Side-chain requirements for a minibinder against a haloarchaeal DUF7344 protein

A surface that mixes acidic groups with exposed nonpolar ones poses a double problem: a binder must cover the nonpolar parts without leaving the nearby charges stripped of water and unpaired. The site considered here, on a DUF7344 domain-containing protein from Haloarculaceae, is of this kind, with glutamates and aspartates lying among valines, alanines and aromatic rings. The binder is an 89-residue minibinder of three helices.

The target sequence is: MTNDRSTMELEAAVGQGNESVSPAVAEVLSEPYNRYVLRYLHEHPTARVEELVDVVFGAEVAESDSVATPANREPVCFSLRNTVLPELDERDYVDFDPDEQTVARADVPEDAFTAMGIDE

The starting binder sequence is: SREEVKRLVREVEKKLAIFMYLLYRDGDPEDRDLIKELRELFDALSYYEEEDDEEKMREYIEKAEEVLEKNRKKIEELYEKYLKEKKKQ

Predicted complex (target, then binder):
Amino acid sequence: MTNDRSTMELEAAVGQGNESVSPAVAEVLSEPYNRYVLRYLHEHPTARVEELVDVVFGAEVAESDSVATPANREPVCFSLRNTVLPELDERDYVDFDPDEQTVARADVPEDAFTAMGIDE
Amino acid sequence: SREEVKRLVREVEKKLAIFMYLLYRDGDPEDRDLIKELRELFDALSYYEEEDDEEKMREYIEKAEEVLEKNRKKIEELYEKYLKEKKKQ
Repeated sequence: MTNDRSTMELEAAVGQGNESVSPAVAEVLSEPYNRYVLRYLHEHPTARVEELVDVVFGAEVAESDSVATPANREPVCFSLRNTVLPELDERDYVDFDPDEQTVARADVPEDAFTAMGIDE
Repeated sequence: SREEVKRLVREVEKKLAIFMYLLYRDGDPEDRDLIKELRELFDALSYYEEEDDEEKMREYIEKAEEVLEKNRKKIEELYEKYLKEKKKQ
């Protein structure tokens, strides 16, 4: 079930150029952790999982005005390793190497970055 | 009181998490050791909060505040850069 707040945030980001956004891309971008990971990997094409955990947790703390902000990094780490990164890897948006605990940006659709307001 | 100390732990943890995030965004490889130090302070604060160890919580609050104060100008510069980049989006 999608959080209404997450849906509203996606609609705001997408509304500026949404005519080319595919439903698959829109689904990925509806989840905040997916957005934080992909935004970071746009500027930093490779990263260690430990780095991404710190980045996603810090981004959520810095950008959230919600009482539901996580109190620690464990839920973020669990979500990244078990849900976020495997699903992005399955879609070929990233190359997730669980043995090396590394992630590399792969075939992210151009409309995903455009929908997040990223030029280039 | 113990409740007041736990509130201070959470405030310091937020500052540590944000600073680590700003350092990652900046991408300076010379900050690798600083990021590790910040993570270790964060983890220690979380551990002692769960243990209800008030003496250790106060000790690590002080340690974390010293590191944050030592880097005050860098934090301010990176945070202003972050706010400018966020406005452009």

All structures and effects on binding are computed, and none has been tested by experiment. Each design makes a replacement in the best binder so far, called the reference, and is compared with it. Target residues are identified as such, and all others belong to the binder.

The replacement Y21V, in helix 1, greatly weakens predicted affinity for the target. Tyr21 lies across target Val55, Gly58, Ala59 and Ala62, a stretch of helix whose small residues leave room for a broad ring. Valine reaches only Val55 and Gly58 of that stretch, although Phe42 gains a contact with target Asn72. The short, branched side chain probably covers too little of this surface.

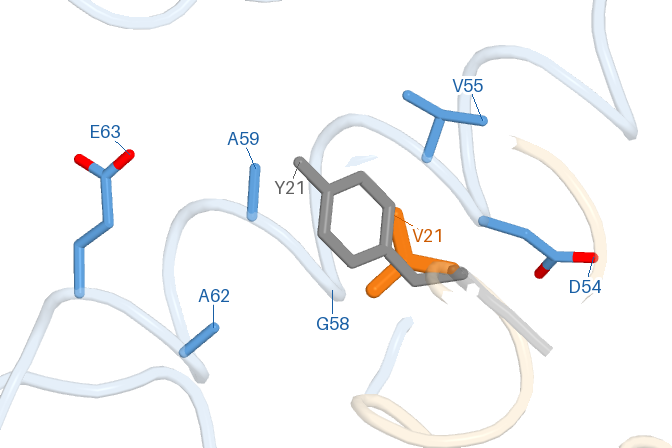
Y21V beside target Val55, Gly58, Ala59 and Ala62, with the old side chain in gray, the new one in orange and target residues in blue. In every panel, a dashed line is a polar contact in that particular model; the description keeps to bonds found in a majority of the models.

Under D43E, in helix 2, interaction with the target is expected to be essentially unaffected. Asp43 forms a salt bridge with target Arg73, and glutamate forms it too. The flexible arginine presumably accommodates the extra methylene group. The starting design remains the reference.

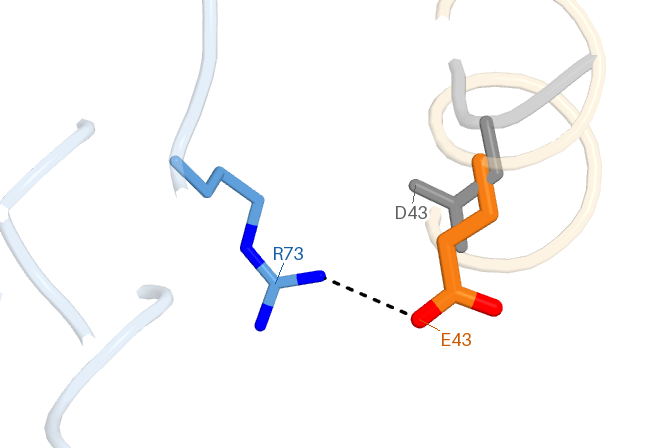
D43E with target Arg73.

If Y82S is made in helix 3, modelled binding drops sharply. Tyr82 rests against target Ala62, whereas serine makes no lasting contact with the target. Serine retains a hydroxyl group, so the loss more likely reflects the missing reach and surface of the ring.

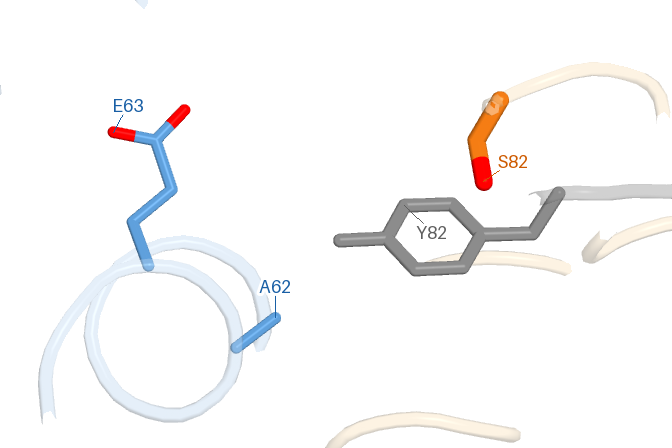
Y82S near target Ala62 and Glu63.

Computed binding strength for R39F is far lower than for the reference. From helix 2, the binder's Arg39 lies against target Glu50 and forms salt bridges with target Glu50 and Asp54. Phenylalanine can pair with neither acid and instead meets target Arg73, which loses its contacts with the binder's Phe42 and Asp43. New contacts elsewhere, including a salt bridge from Lys14 to target Asp65, apparently cannot make up for removing a positive charge from this acidic patch.

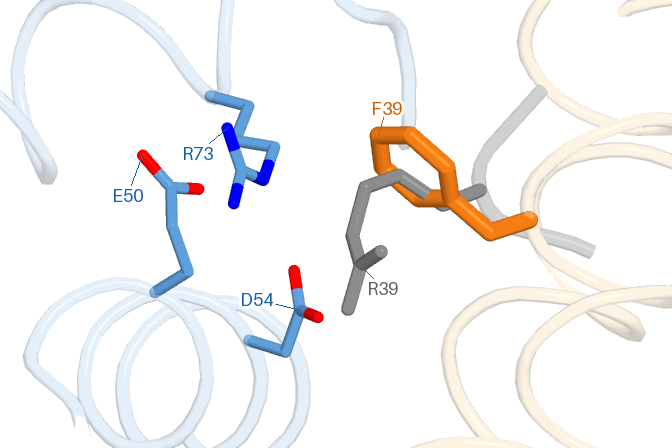
R39F with target Glu50, Asp54 and Arg73.

For R25S, in helix 1, the prediction is simply little or no change in binding. Arg25 only grazes target His44, and serine is similarly marginal beside target Tyr40 and His44. Neither side chain appears to contribute much, and the replacement is not kept.

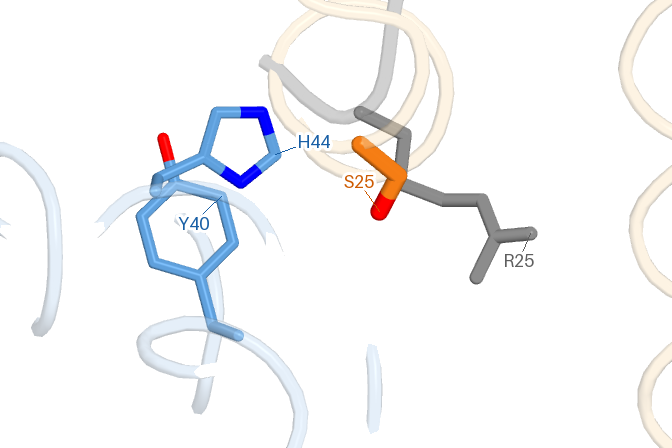
R25S near target Tyr40 and His44.

The computed verdict on Y82Q is much worse binding. Glutamine is longer than serine, yet it too fails to hold the contact that Tyr82 makes with target Ala62. Together the two designs suggest that a polar side chain cannot stand in for the ring, which may also help support the binder's own fold.

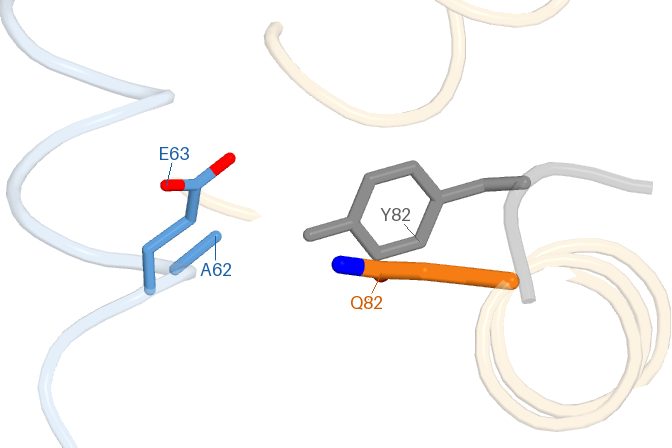
Y82Q near target Ala62 and Glu63.

The replacement Y24D, in helix 1, severely weakens predicted affinity. Tyr24 sits against target Tyr40, Glu51, Asp54 and Val55, and forms a hydrogen bond with that aspartate. The variant cannot be placed reliably on the target, so its contacts are unknown. A plausible reading is that aspartate both gives up the ring's packing and brings negative charge toward the target's carboxylates.

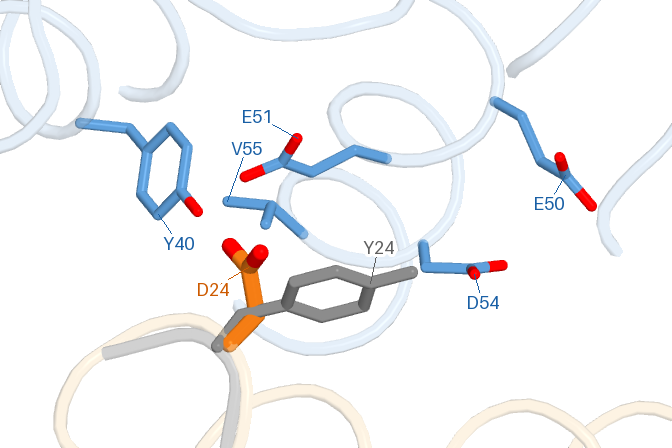
Y24D laid onto the reference pose, with target Tyr40, Glu51, Asp54 and Val55.

Under A17E, in helix 1, interaction with the target is predicted to be strongly disfavoured. The methyl group of Ala17 rests on target Phe57. Glutamate still touches that ring and adds packing and a hydrogen bond to the backbone of target Gly58, but its charge comes close to target Asp54. Meanwhile Phe42 parts from target Phe57 and Arg73, and Asp43 loses its salt bridge. Both repulsion and crowding may contribute.

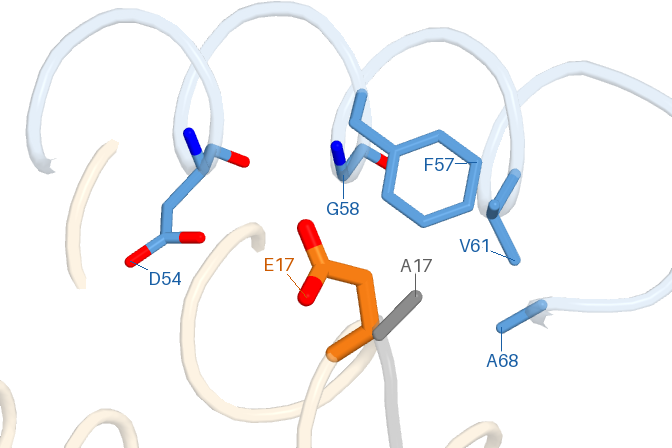
A17E among target Asp54, Phe57, Gly58 and Val61.

If Y24I is made, modelled binding falls steeply. No dependable bound arrangement emerges to compare with the packing and hydrogen bonding of Tyr24. Because isoleucine is uncharged, repulsion cannot be the only way to lose ground here. The position seems to need more reach than isoleucine has, or a hydrogen-bond donor for target Asp54.

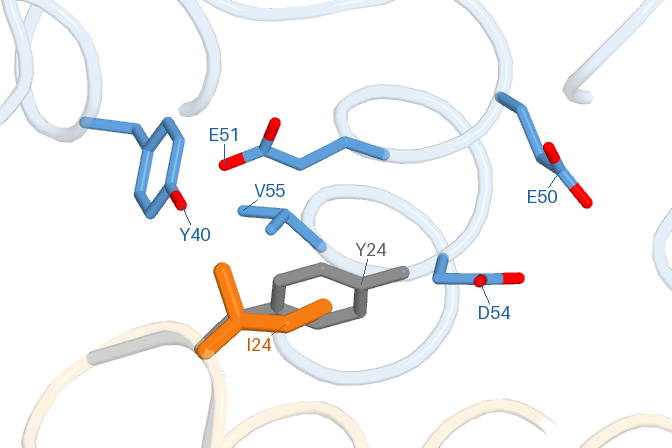
Y24I laid onto the reference pose, with target Tyr40, Glu51, Asp54 and Val55.

Computed binding strength for D43Y is higher than for the reference. The salt bridge to target Arg73 gives way to packing of Tyr43 against target Pro70. Elsewhere, Lys14 pairs with target Asp65, the backbone of Arg25 forms a hydrogen bond with target His44, and Phe42 trades target Arg73 for Ala68, while Tyr21 loses touch with target Ala62. Aromatic rings often sit well against proline, and this contact, with the accompanying adjustments, may be worth more than the ion pair. The D43Y design becomes the reference.

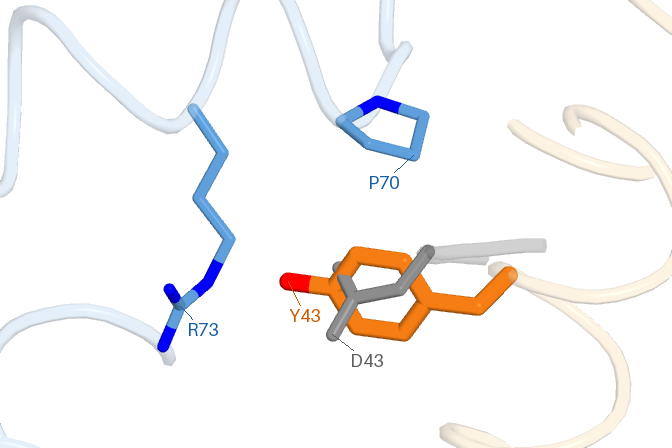
D43Y with target Pro70 and Arg73.

The replacement Y24R improves predicted affinity over this new reference. Arginine preserves the tyrosine's packing against target Glu51 and Val55, and turns the hydrogen bond with target Asp54 into a salt bridge. Packing against target Tyr40 and Asp54 is lost, the backbone hydrogen bond at this position moves from target His44 to Tyr40, and the binder's Arg39 gains packing against target Glu50. Arginine probably offers what aspartate and isoleucine lack, a long nonpolar stem ending in a group suited to an acid. The design with D43Y+Y24R is carried forward as the reference.

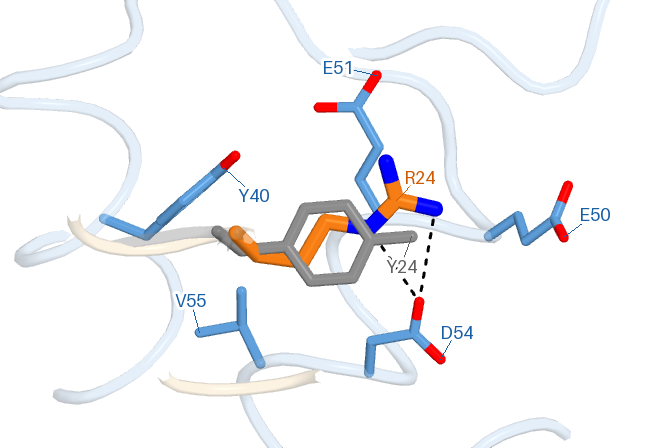
Y24R with target Tyr40, Glu51, Asp54 and Val55.

For A17F, the prediction in brief is far worse binding. Where alanine fits against target Phe57, phenylalanine leaves the binder without a trustworthy placement, so no new contacts can be read. The likeliest explanation is that the ring is too large for the space between the helices.

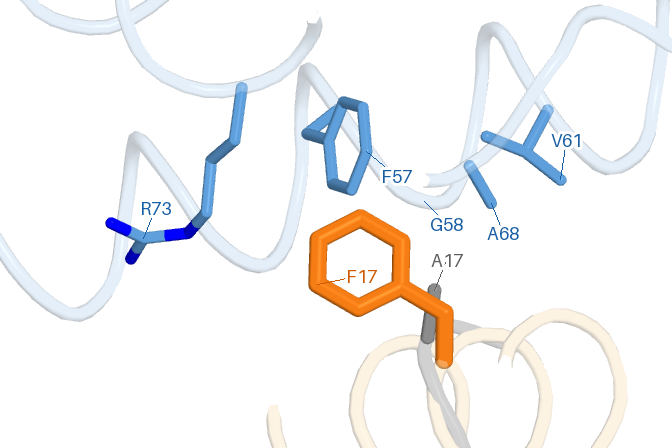
A17F laid onto the reference pose, with target Phe57, Gly58, Val61 and Ala68.

The computed verdict on R10E, in helix 1, is worse binding. Neither arginine nor glutamate holds a contact with the target here, so direct contacts do not explain the result. Elsewhere, Lys14 loses its salt bridge with target Asp65 and Phe42 leaves target Ala68 and Thr69 for Arg73, while Tyr21 and Arg24 gain some packing. Reversing a positive charge may make the binder less attractive to an acidic target even at a distance.

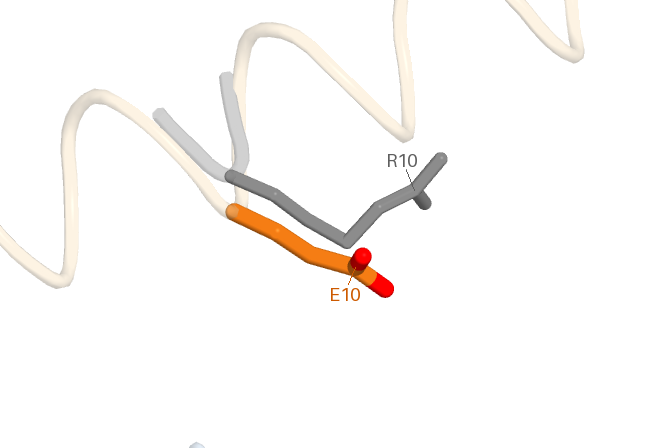
R10E, with no target residue near enough to be drawn.

The replacement A17M greatly weakens predicted affinity. Methionine touches more of the target than alanine does, adding target Asp54, Gly58 and Ala68 to Phe57. However, Ile18 separates from target Ala62, and Phe42 from target Phe57. Since charged, aromatic and flexible nonpolar replacements all fare badly at position 17, size is the probable common cause, with a larger side chain making its own contacts at its neighbours' expense.

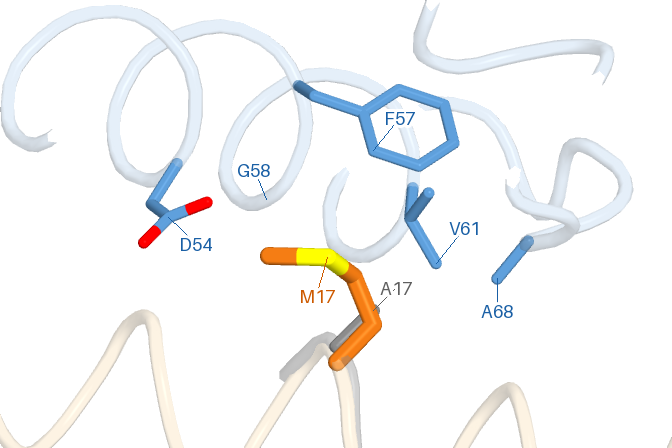
A17M among target Asp54, Phe57, Gly58 and Ala68.

Under E13K, in helix 1, interaction with the target is expected to be disfavoured. Glu13 merely brushes target Ala68, Thr69 and Pro70, whereas lysine forms hydrogen bonds with target Asn72 and the backbone of target Ala71. Packing against target Ala62 and Arg73 also increases, but Lys14 loses its salt bridge, Arg24 its backbone hydrogen bond, and Phe42 its contact with target Ala68. The new bonds may draw the binder into a poorer position, and added positive charge is evidently no general remedy.

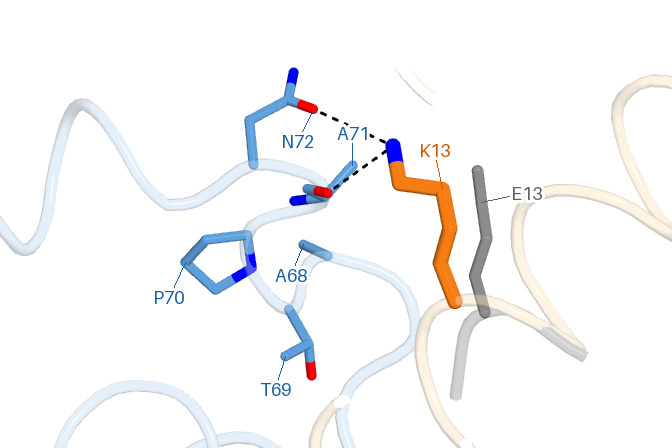
E13K beside target Ala68, Thr69, Pro70, Ala71 and Asn72.

If R24N is made, modelled binding goes down. Asparagine keeps the backbone hydrogen bond to target Tyr40 and the packing against target Glu51 and Val55, but the salt bridge with target Asp54 disappears. With the other contacts preserved, this design points fairly directly to the value of engaging that aspartate.

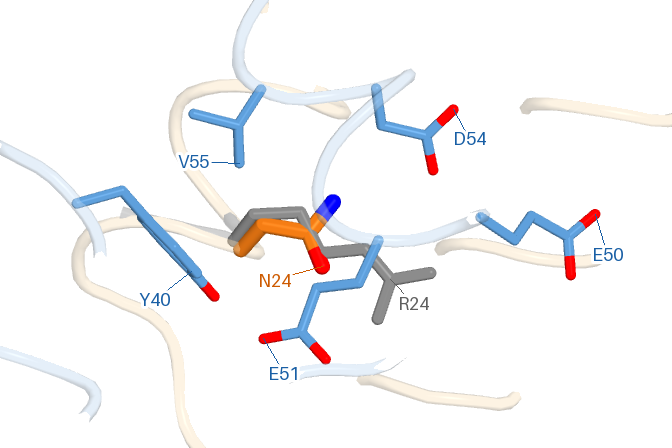
R24N with target Tyr40, Glu51, Asp54 and Val55.

Computed binding strength for I18R, in helix 1, is far below that of the reference. Ile18 covers target Val61 and Ala62, while arginine finds no stable contact, and the only gain is packing of Lys14 against target Ala68. This nonpolar patch offers a guanidinium group no partner, which probably explains why a residue that suits position 24 does poorly here.

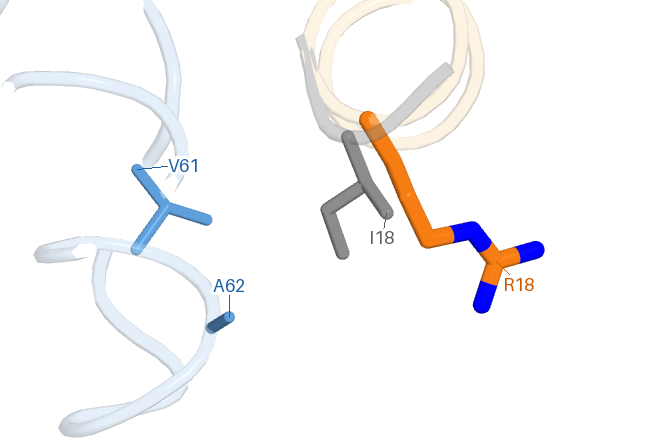
I18R beside target Val61 and Ala62.

The best design overall carries D43Y+Y24R. It is predicted to bind far better than the starting design, and its interface is modelled with confidence.

Its sequence is: SREEVKRLVREVEKKLAIFMYLLRRDGDPEDRDLIKELRELFYALSYYEEEDDEEKMREYIEKAEEVLEKNRKKIEELYEKYLKEKKKQ

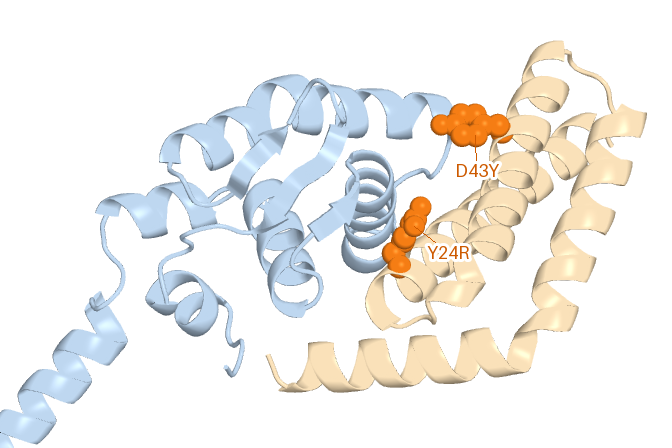
The whole final complex, with the target in pale blue, the binder in pale orange and the side chains changed by D43Y+Y24R as orange spheres.

Taken together, the predictions favour a binder whose first helix fits closely against the nonpolar stretch from target Val55 to Ala62. This calls for a small residue such as alanine at position 17, a nonpolar one such as isoleucine at 18 and a broad ring at 21. Beside this patch, they favour long, positively charged side chains placed at particular acids: Arg24 at target Asp54, and Arg39 at target Glu50 and Asp54. Lys14 pairs similarly with target Asp65, though it is never itself replaced.

On helix 2, the predictions prefer tyrosine to an acid at position 43, where in the final model it lies against target Pro70 and forms a hydrogen bond with target Arg73. The unvaried Phe42 covers target Phe57, Ala68, Thr69 and Pro70 beside it. Tyrosine is also preferred to serine or glutamine at position 82, although it is not among the final model's steady contacts. The changes to avoid are bulk at 17, charge at 18, loss of the ring at 21 or 82, side chains at 24 or 39 that cannot engage the target's acids, and charge reversal at 10 or 13.